Nanobody design against UPF0282 protein Pars_1056

The target is UPF0282 protein Pars_1056 from Pyrobaculum arsenaticum.

Target sequence: MEILPVGEESLGVRSMCLYVETRDVRILFDAGVSLAPRRFGLPPHPRELERARSVRGEIVRLAQQADIITVSHYHRDHFTPWYPSVYMATDGETYKKVYGGKKVLMKSPADLNWSQRRRHYGLAKALQEAGAKAVYADGGEWRIGGTVIRASPPLWHGPAGSKTGRVIAFAVSDGEERLVFVPDVEGPVEPEPVAFLEEVKPTVVVVGGPPTYLGWELERALQRLTEIIDIGPHTLVLAHHLLRDLAWREKIEAVLQRAEKRGVRVATYAGLLGRKDELLEAMRRDLYAAEPAAAQPAEEGIDEGD

Starting nanobody, numbered sequentially along the chain: QVQLVESGGALVQPGGSLRLSCAASGFTFSEYAMRWYRQAPGKEREWVAGISSGGSYTSYEDSVKGRFTISRDDARNTVYLQMNSLKPEDTAVYYCARYTYDSSGSTYDYWGQGTQVTVSS

Here is the predicted structure of the unmutated complex.
Amino acid sequence: MEILPVGEESLGVRSMCLYVETRDVRILFDAGVSLAPRRFGLPPHPRELERARSVRGEIVRLAQQADIITVSHYHRDHFTPWYPSVYMATDGETYKKVYGGKKVLMKSPADLNWSQRRRHYGLAKALQEAGAKAVYADGGEWRIGGTVIRASPPLWHGPAGSKTGRVIAFAVSDGEERLVFVPDVEGPVEPEPVAFLEEVKPTVVVVGGPPTYLGWELERALQRLTEIIDIGPHTLVLAHHLLRDLAWREKIEAVLQRAEKRGVRVATYAGLLGRKDELLEAMRRDLYAAEPAAAQPAEEGIDEGD
Amino acid sequence: QVQLVESGGALVQPGGSLRLSCAASGFTFSEYAMRWYRQAPGKEREWVAGISSGGSYTSYEDSVKGRFTISRDDARNTVYLQMNSLKPEDTAVYYCARYTYDSSGSTYDYWGQGTQVTVSS
Repeated sequence: MEILPVGEESLGVRSMCLYVETRDVRILFDAGVSLAPRRFGLPPHPRELERARSVRGEIVRLAQQADIITVSHYHRDHFTPWYPSVYMATDGETYKKVYGGKKVLMKSPADLNWSQRRRHYGLAKALQEAGAKAVYADGGEWRIGGTVIRASPPLWHGPAGSKTGRVIAFAVSDGEERLVFVPDVEGPVEPEPVAFLEEVKPTVVVVGGPPTYLGWELERALQRLTEIIDIGPHTLVLAHHLLRDLAWREKIEAVLQRAEKRGVRVATYAGLLGRKDELLEAMRRDLYAAEPAAAQPAEEGIDEGD
Repeated sequence: QVQLVESGGALVQPGGSLRLSCAASGFTFSEYAMRWYRQAPGKEREWVAGISSGGSYTSYEDSVKGRFTISRDDARNTVYLQMNSLKPEDTAVYYCARYTYDSSGSTYDYWGQGTQVTVSS
């Protein structure tokens, strides 16, 4: 199994995009990238915009090689939009380059809020126009040669009842490795993501970590991360929300210590690539302080709460 | 009183190297981002490089990328500019600056006196 990190906050953007290749199938998980329109009262810095364009270029390149593309949920950083966006680094044709002729495993529209339902409708229409073969993946299983792909039932995006809604996770087994991609569970906080991991018994876990910069539910998230470590993967990838905080390592020190005792490697996407973390959103004040910036385009109406 | 004193400016041949230093006093140096600017004769002052407080982020103007390196030593209250592969176009007075962003949203730079760099055969 080949694992290639594509986009994440450790790579300078909002994303969890991951490329996975087995002998039988090439999968691009969540082909999305975005930038926070406001952090510390500041718009994206030119370096963040440049990074988003670079990551978008890689997403397009890898999407063309992929057999399957996933949509775990309907947040901007998890899919490619059908419209031009500066902060998502798209033009009106990008979605055709990403989804054109592809099999798309996507979350069912059940239990979506109004804004997510609109995004689902727009994306579903765009996928049809691009000639993609979209399937609602919730709880499903696919066998491709020696590779098994499995989708979880809907899981909470953070605490139960959160208006951020629900996501699906994906497990991929090639007979030697078992990777689980668990986006935007914010830790997790709820027990159901851990129950899914316990059922799969993964060798590699890629999980959307707690939003330490907001301070929400940290104690429960640390408990859940300890439970994940105790399942015994050889690698735990802590991704996404926690990497919006420069102090994330200090806030999860107990988890890092337990992982060390259990022989579990903890990494970011940058760490998997042998690179230093470049937490550009968390450093936005420093970016502006070190490098003068010209006036930037604004994108109004971007909903970061989704 | 805030003071920034640049040093290390000299006459050097094309392809040569030079290290500029900026000694800071009168403030808690480790709390501030620092920048280097330059001004060639008859031109406006232009940004060259910057370094965040704590040194975790550095940035460079495109024409100096790969040739210049900004660094800081917070124990010595000093910011440096290592300049390699110097070109005649690098001839200028070089200034260090303290970047300030206050709680009112105002931004400004506090400037040093400058040091002359001349690249000539």

Structures and binding effects alike are computed, not measured, and may be mistaken.

1. The first variant makes the replacement T107Y in the binder's CDR3. The starting design has no reliable placement on the target, so T107 has no contacts to report. Predicted binding strength for the T107Y variant seems level with that of the start, and just as poor. The larger aromatic side chain does not settle the binder onto a site, and the start remains the best design so far.

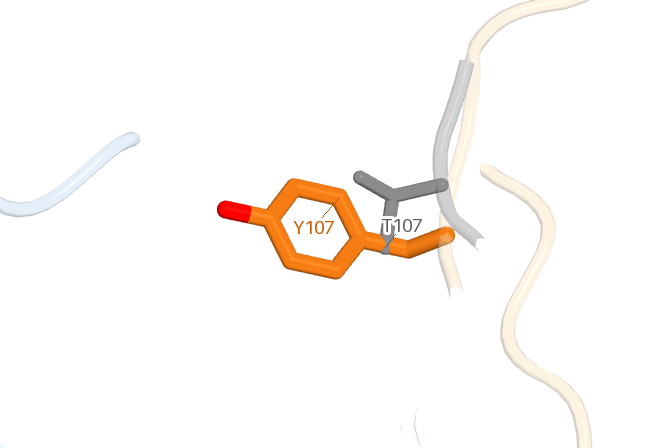
T107Y, with no target residue near enough to draw; close-ups show the old side chain in gray, the new one in orange and target residues in blue. The close-ups each come from a single predicted structure, whose polar contacts are dashed; a bond that most other predictions lack is treated as absent in the text.

2. E31S/T107Y pairs the same tyrosine with the removal of a negative charge in CDR1. Neither original residue has a known partner on the target. Applied to this binder, the pair yields a design predicted to be as weak as the start. Its position is still uncertain, so contacts offer no explanation, and neither replacement is kept.

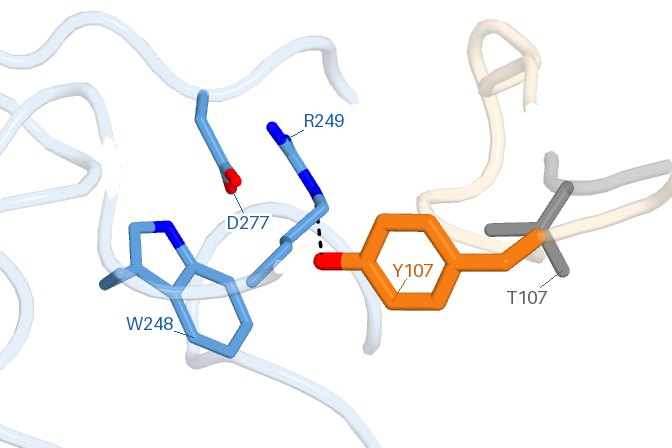
T107Y with target W248, R249 and D277, the old binder laid onto the new pose.

3. R98A/T100Y/S103E removes a long, positive side chain at the base of CDR3 and adds an aromatic ring and an acid further along the loop. No contacts can be assigned to the old residues. In the prediction, the binder bearing these replacements far outperforms the best design so far. It now has a defined site, where Y100 grazes target R285 and E103 lies at the edge of target F40, G41 and R285. A98 makes no lasting contact, so any benefit from it is probably indirect, perhaps through the way CDR3 sits. This variant alone cannot divide the credit, and all three replacements are carried forward.

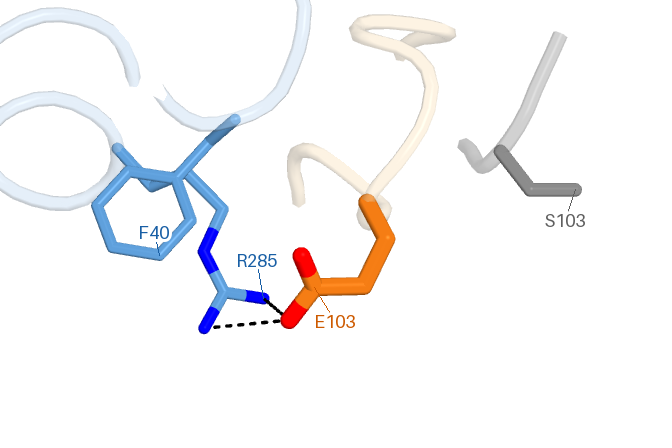
S103E with target F40 and R285, the old binder laid onto the new pose.

4. G54R/E103S/T107Y puts an arginine in CDR2 and alters CDR3. Binder G54 and T107 have no stable partners, while E103 lightly touches target F40, G41 and R285. Modelled binding by this variant trails that of the best design so far by a wide margin. The binder no longer has a dependable position. Glycine permits backbone shapes and close approaches that arginine may not, which is one possible cause, but the other replacements come with it. Variant 3 stays in place.

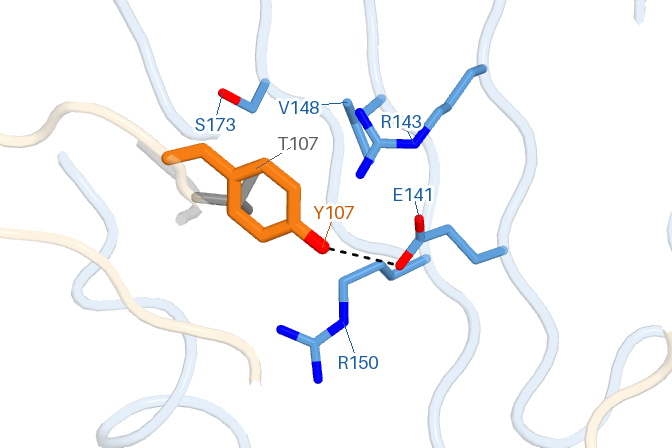
T107Y with target E141, R143, V148, R150 and S173, the old binder laid onto the new pose.

5. Y100R/E103S/T107W changes only CDR3, where Y100 brushes target R285, E103 brushes target F40, G41 and R285, and T107 has no regular contact. If we introduce these replacements, the prediction is for probably looser binding. The placement becomes uncertain, so the new side chains cannot be given partners. Adding a positive charge and removing a negative one near target R285 could be unfavorable, though the bulky tryptophan could also matter. None of the replacements is kept.

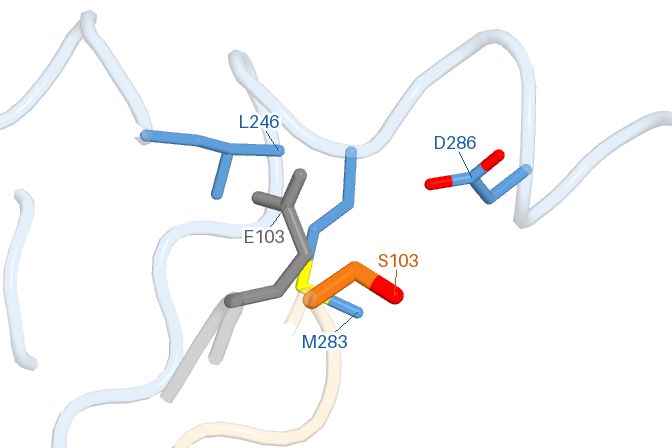
E103S with target L246, M283 and D286, the old binder laid onto the new pose.

6. E103S/T107Y replaces the glutamate bordering target F40, G41 and R285, along with a threonine that has no stable partner. This variant is predicted to bind the target more avidly than the best design so far. S103 keeps the same faint contacts and Y107 gains no lasting ones, so the contacts do not explain the improvement. Both replacements are carried forward. Variant 4 differs from this one only by G54R, which identifies that arginine as the cause of its large predicted loss.

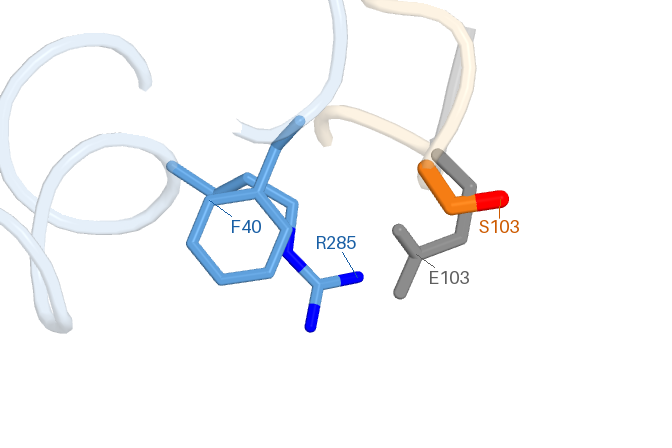
E103S with target F40 and R285.

7. S56R replaces a small CDR2 residue that just reaches target M283. Predicted binding strength for the S56R variant seems far lower than for the best design so far. The binder loses its defined placement, and here a single replacement is responsible. A long, charged side chain may not fit beside the methionine, or may be repelled by the arginines on this part of the target. S56 is retained.

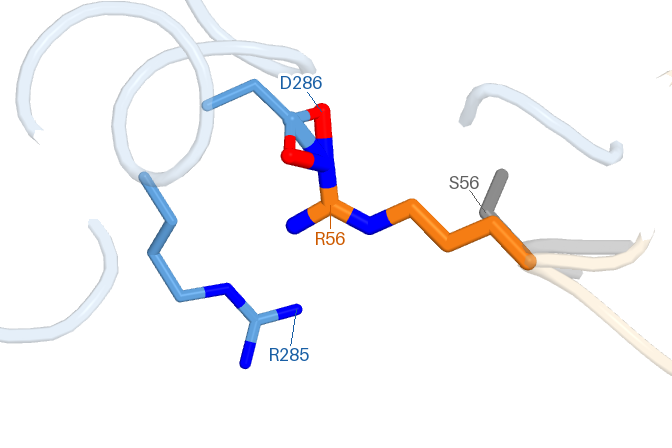
S56R with target R285 and D286, the old binder laid onto the new pose.

8. E31S/Y100T removes the CDR1 acid and restores the original threonine in CDR3. In the best design so far, neither E31 nor Y100 is in steady contact with the target. Applied to this binder, the pair yields tighter predicted binding and is carried forward. Neither new residue makes a stable contact, so the reason is unclear. The resulting sequence differs from variant 2 only by R98A, yet it has a defined site and fares much better. That comparison credits A98, perhaps because removing the arginine lets CDR3 adopt a shape that suits the target.

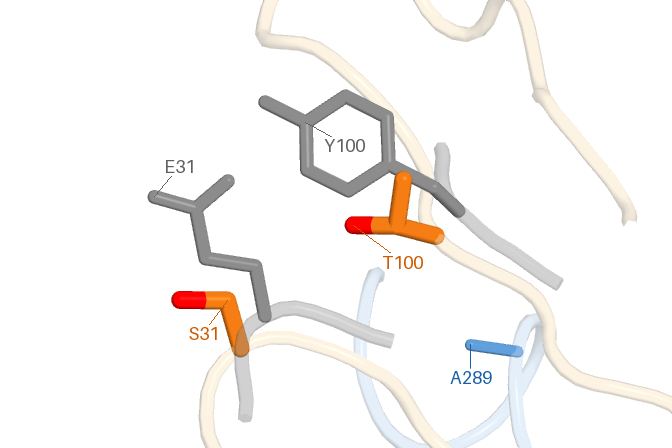
Y100T and E31S with target A289.

9. S31E/S106Y returns the acid to CDR1 and adds a tyrosine to CDR3, replacing serines that have no consistent partners on the target. The binder bearing this pair underperforms the best design so far in the prediction. E31 and Y106 also lack lasting contacts, leaving the loss unexplained by the interface. Either replacement could be responsible, and both are dropped.

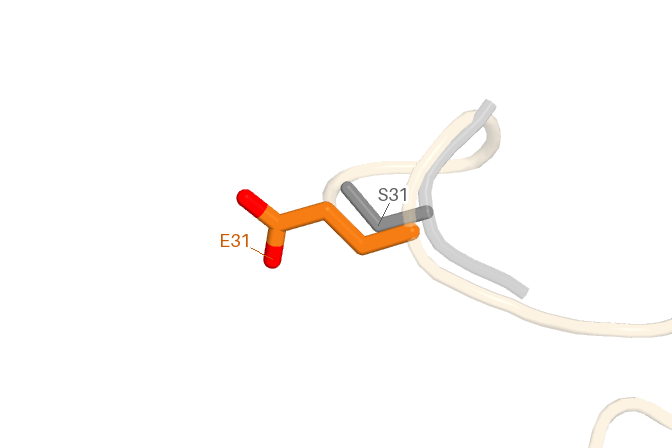
S31E, with no target residue near enough to draw.

10. R35I/I51W/Y57W/S104I places hydrophobic side chains in all three CDRs. Binder R35 hydrogen-bonds to the backbone of target Y288 and A289 and rests against A290 and P292. Binder Y57 hydrogen-bonds to target R47 and E291 and lies against R47, L287 and A290. Binder I51 only grazes target A290, as S104 does target F40 and G41. Computed binding by this variant falls far behind that of the best design so far, and no reliable placement remains. Isoleucine cannot supply the arginine's hydrogen bonds, and tryptophan lacks the tyrosine's hydroxyl. Losing those polar links is a plausible cause, though crowding by W51 or the change at 104 may contribute. Variant 8 stays in place.

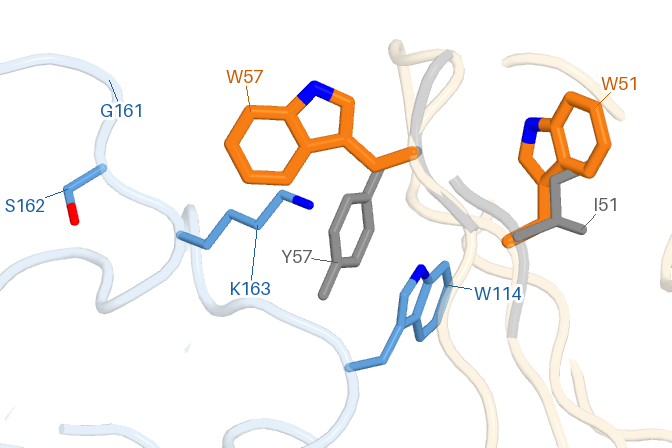
Y57W and I51W with target W114, G161, S162 and K163, the old binder laid onto the new pose.

11. S31E/G54Y/T100R changes a residue in each CDR, none of them in regular contact with the target. If we introduce these replacements, we can expect looser binding. The model nevertheless shows new contacts: Y54 sits against target L246 and M283, R100 skims target A289, and the unchanged binder S53 gains hydrogen bonds to target D286. These gains do not account for the loss. They may be outweighed by the cost of replacing a flexible glycine or adding the charged residues, and the variant is set aside.

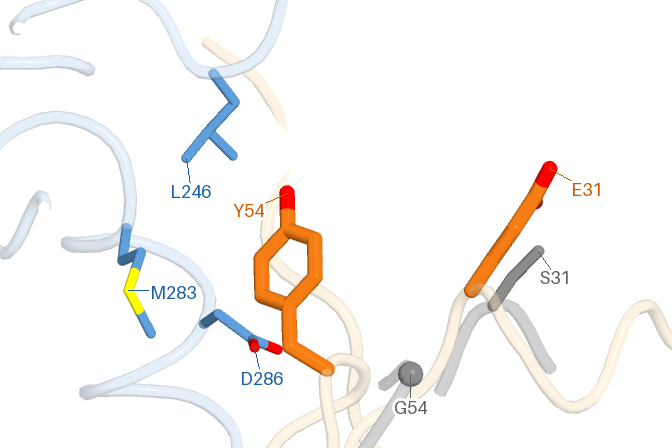
G54Y and S31E with target L246, M283 and D286.

12. S31E/S53R/T100Y/S103E/S104E adds acids to CDR1 and CDR3, an arginine to CDR2 and a tyrosine to CDR3. Binder S53 lightly touches target D286, while S103 and S104 border target F40 and G41, with S103 also reaching R285. Binder S31 and T100 have no stable partners. This variant is expected to bind more avidly than the best design so far. R53 forms a salt bridge with target D286, although it also comes close to the like charge of target R285. Contacts at the other replaced positions are unchanged. The salt bridge is the most visible explanation, but it is not tested alone. All five replacements are carried forward.

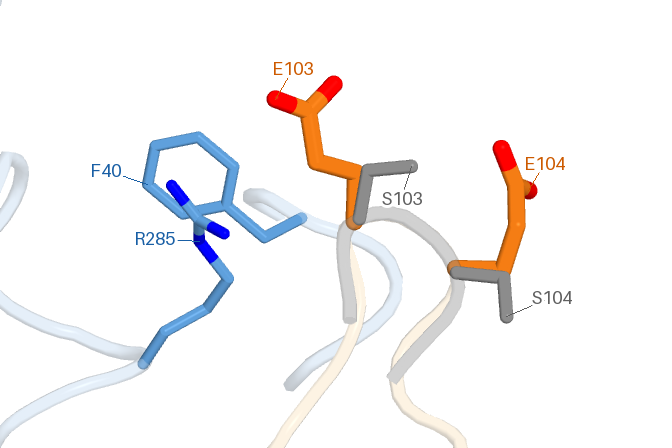
S103E and S104E with target F40 and R285.

13. Y57R/S59R/E104T makes the binder more positive. Its Y57 lies against target L287 and A290 and hydrogen-bonds to E291, and its S59 both presses against and hydrogen-bonds to that same glutamate. Binder E104 brushes target F40 and G41. Modelled binding strength for this variant seems far lower than for the best design so far. The binder has no trustworthy position, even though arginines might appear to complement target E291. The site probably depends on the reach of the hydroxyl groups and the fit of the ring, and nearby target R47 may repel added positive charge. The individual effects are unresolved, and nothing is kept.

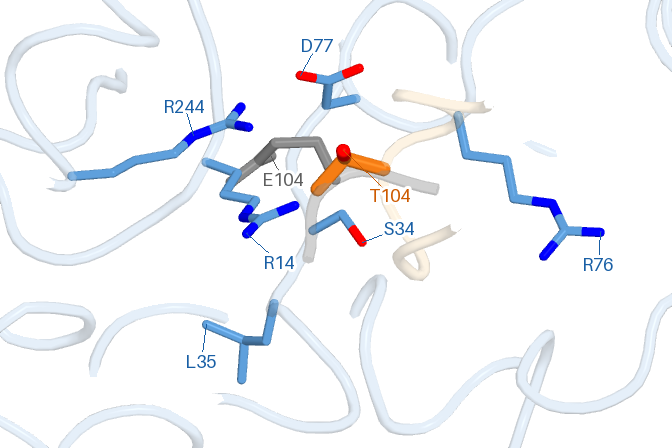
E104T with target R14, S34, L35, R76, D77 and R244, the old binder laid onto the new pose.

14. A33T/E104S/S106T enlarges a CDR1 alanine that nestles against target A289 and A290. In CDR3, E104 has only glancing contact with target F40 and G41, and S106 has none that persists. Applied to this binder, the replacements yield much looser predicted binding. T33 still meets both target alanines, and the CDR3 positions keep their contact pattern, so no lost contact explains the drop. A branched side chain may be too large for this close approach, although the CDR3 replacements could also contribute. Variant 12 remains the best design so far.

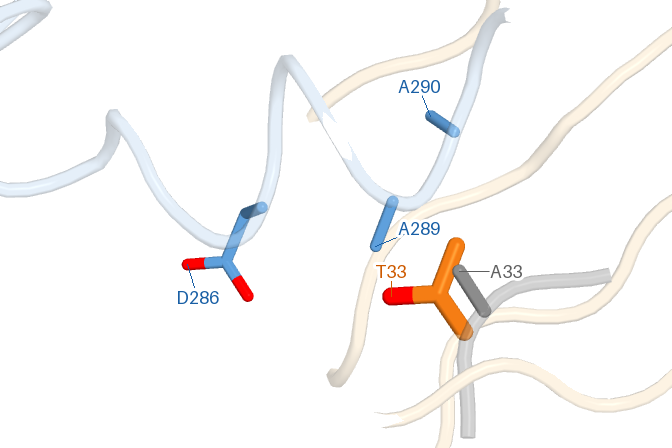
A33T with target D286, A289 and A290.

15. A33N/E104S/S106T puts a polar amide in place of the alanine lying against target A289 and A290, with the same replacements at the peripheral E104 and the unpartnered S106. The binder bearing them is computed to underperform the best design so far by a large margin. N33 touches target A289 but loses A290, while S104 stays at the edge of target F40 and G41 and T106 has no stable partner. Asparagine, like threonine, is larger and more polar than alanine, so both may suit this small nonpolar patch poorly. The variant is not kept.

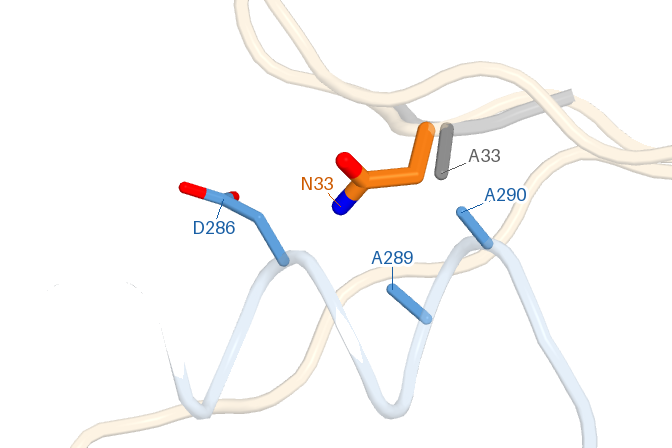
A33N with target D286, A289 and A290.

16. E31D/S56T/K65R/E104S/S106T combines the same CDR3 pair with conservative replacements in CDR1, CDR2 and the framework. Binder S56 grazes target M283, E104 grazes target F40 and G41, and binder E31, K65 and S106 have no lasting contacts. Predicted binding by this variant surpasses that of the best design so far, and all the replacements are kept. Contacts at these positions change little, except that R65 comes near target R47. That pairing of like charges would not normally help, so the contacts do not explain the gain. Because E104S/S106T is tolerated here, the replacements of A33 are the likeliest cause of the losses in variants 14 and 15.

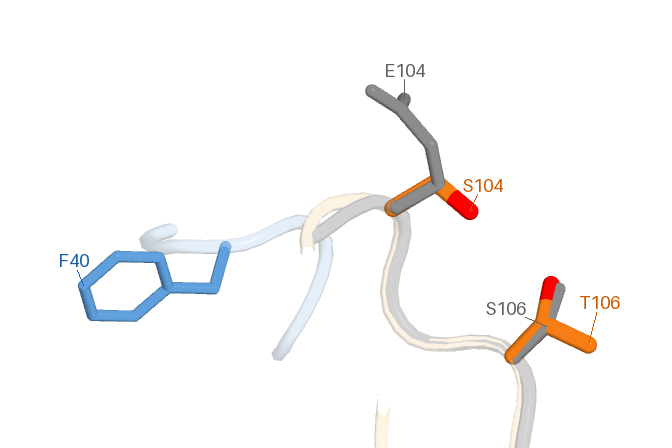
E104S and S106T with target F40.

Variant 16 is the best design overall, with a confidently modelled interface and far better predicted binding than the start. It carries E31D/S53R/S56T/K65R/R98A/T100Y/S103E/S106T/T107Y.

Final sequence: QVQLVESGGALVQPGGSLRLSCAASGFTFSDYAMRWYRQAPGKEREWVAGISRGGTYTSYEDSVRGRFTISRDDARNTVYLQMNSLKPEDTAVYYCAAYYYDESGTYYDYWGQGTQVTVSS

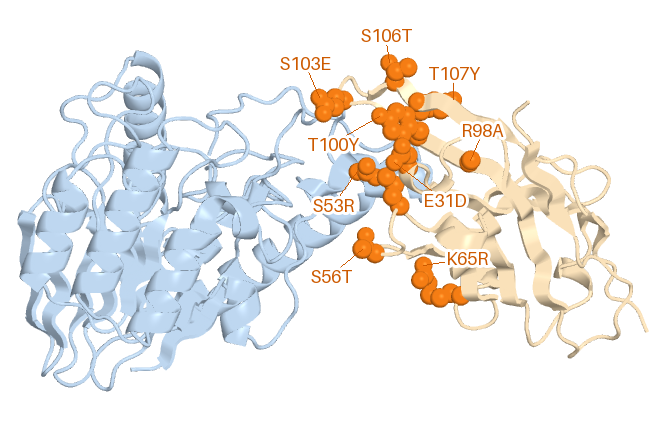
The whole final complex, with the target in pale blue, the binder in pale orange and the side chains that differ from the start as orange spheres.

The predictions favor a binder that grips the target's helical stretch from M283 to A290 and the following loop residues E291 and P292, while also reaching F40, L42 and R47. Much of this interface uses residues present from the start. Binder A33 offers a small nonpolar surface to target A289 and A290, and binder R35 provides a long hydrogen-bond donor for the backbone of target Y288 and A289. Framework W47 hydrogen-bonds to the backbone of target A290 and lies against E291 and P292. Binder Y57 and S59 present hydroxyl groups to target E291, with the tyrosine also engaging target R47, L287 and A290. In CDR3, the rings of Y99 and Y101 cover target A289, Y101 extends to target L42, R285 and Y288, and G105 makes a backbone hydrogen bond with target F40. Binder W47, Y99, Y101 and G105 are never varied, so their importance rests on the modelled structure alone.

Around this core, the predictions favor alanine over arginine at binder position 98, despite its lack of direct contact. They also support arginine at 53, facing target D286, though only as part of a combined change. They favor glycine at 54 and a small hydroxyl side chain at 56, and arginine at either is strongly disfavored. Serine and glutamate both appear in improved designs at 103 and 104, as do threonine and tyrosine at 100. On the evidence of combined replacements, the other changes to avoid are enlarging A33 and trading the hydrogen-bonding side chains of R35, Y57 and S59 for hydrophobic bulk or extra positive charge.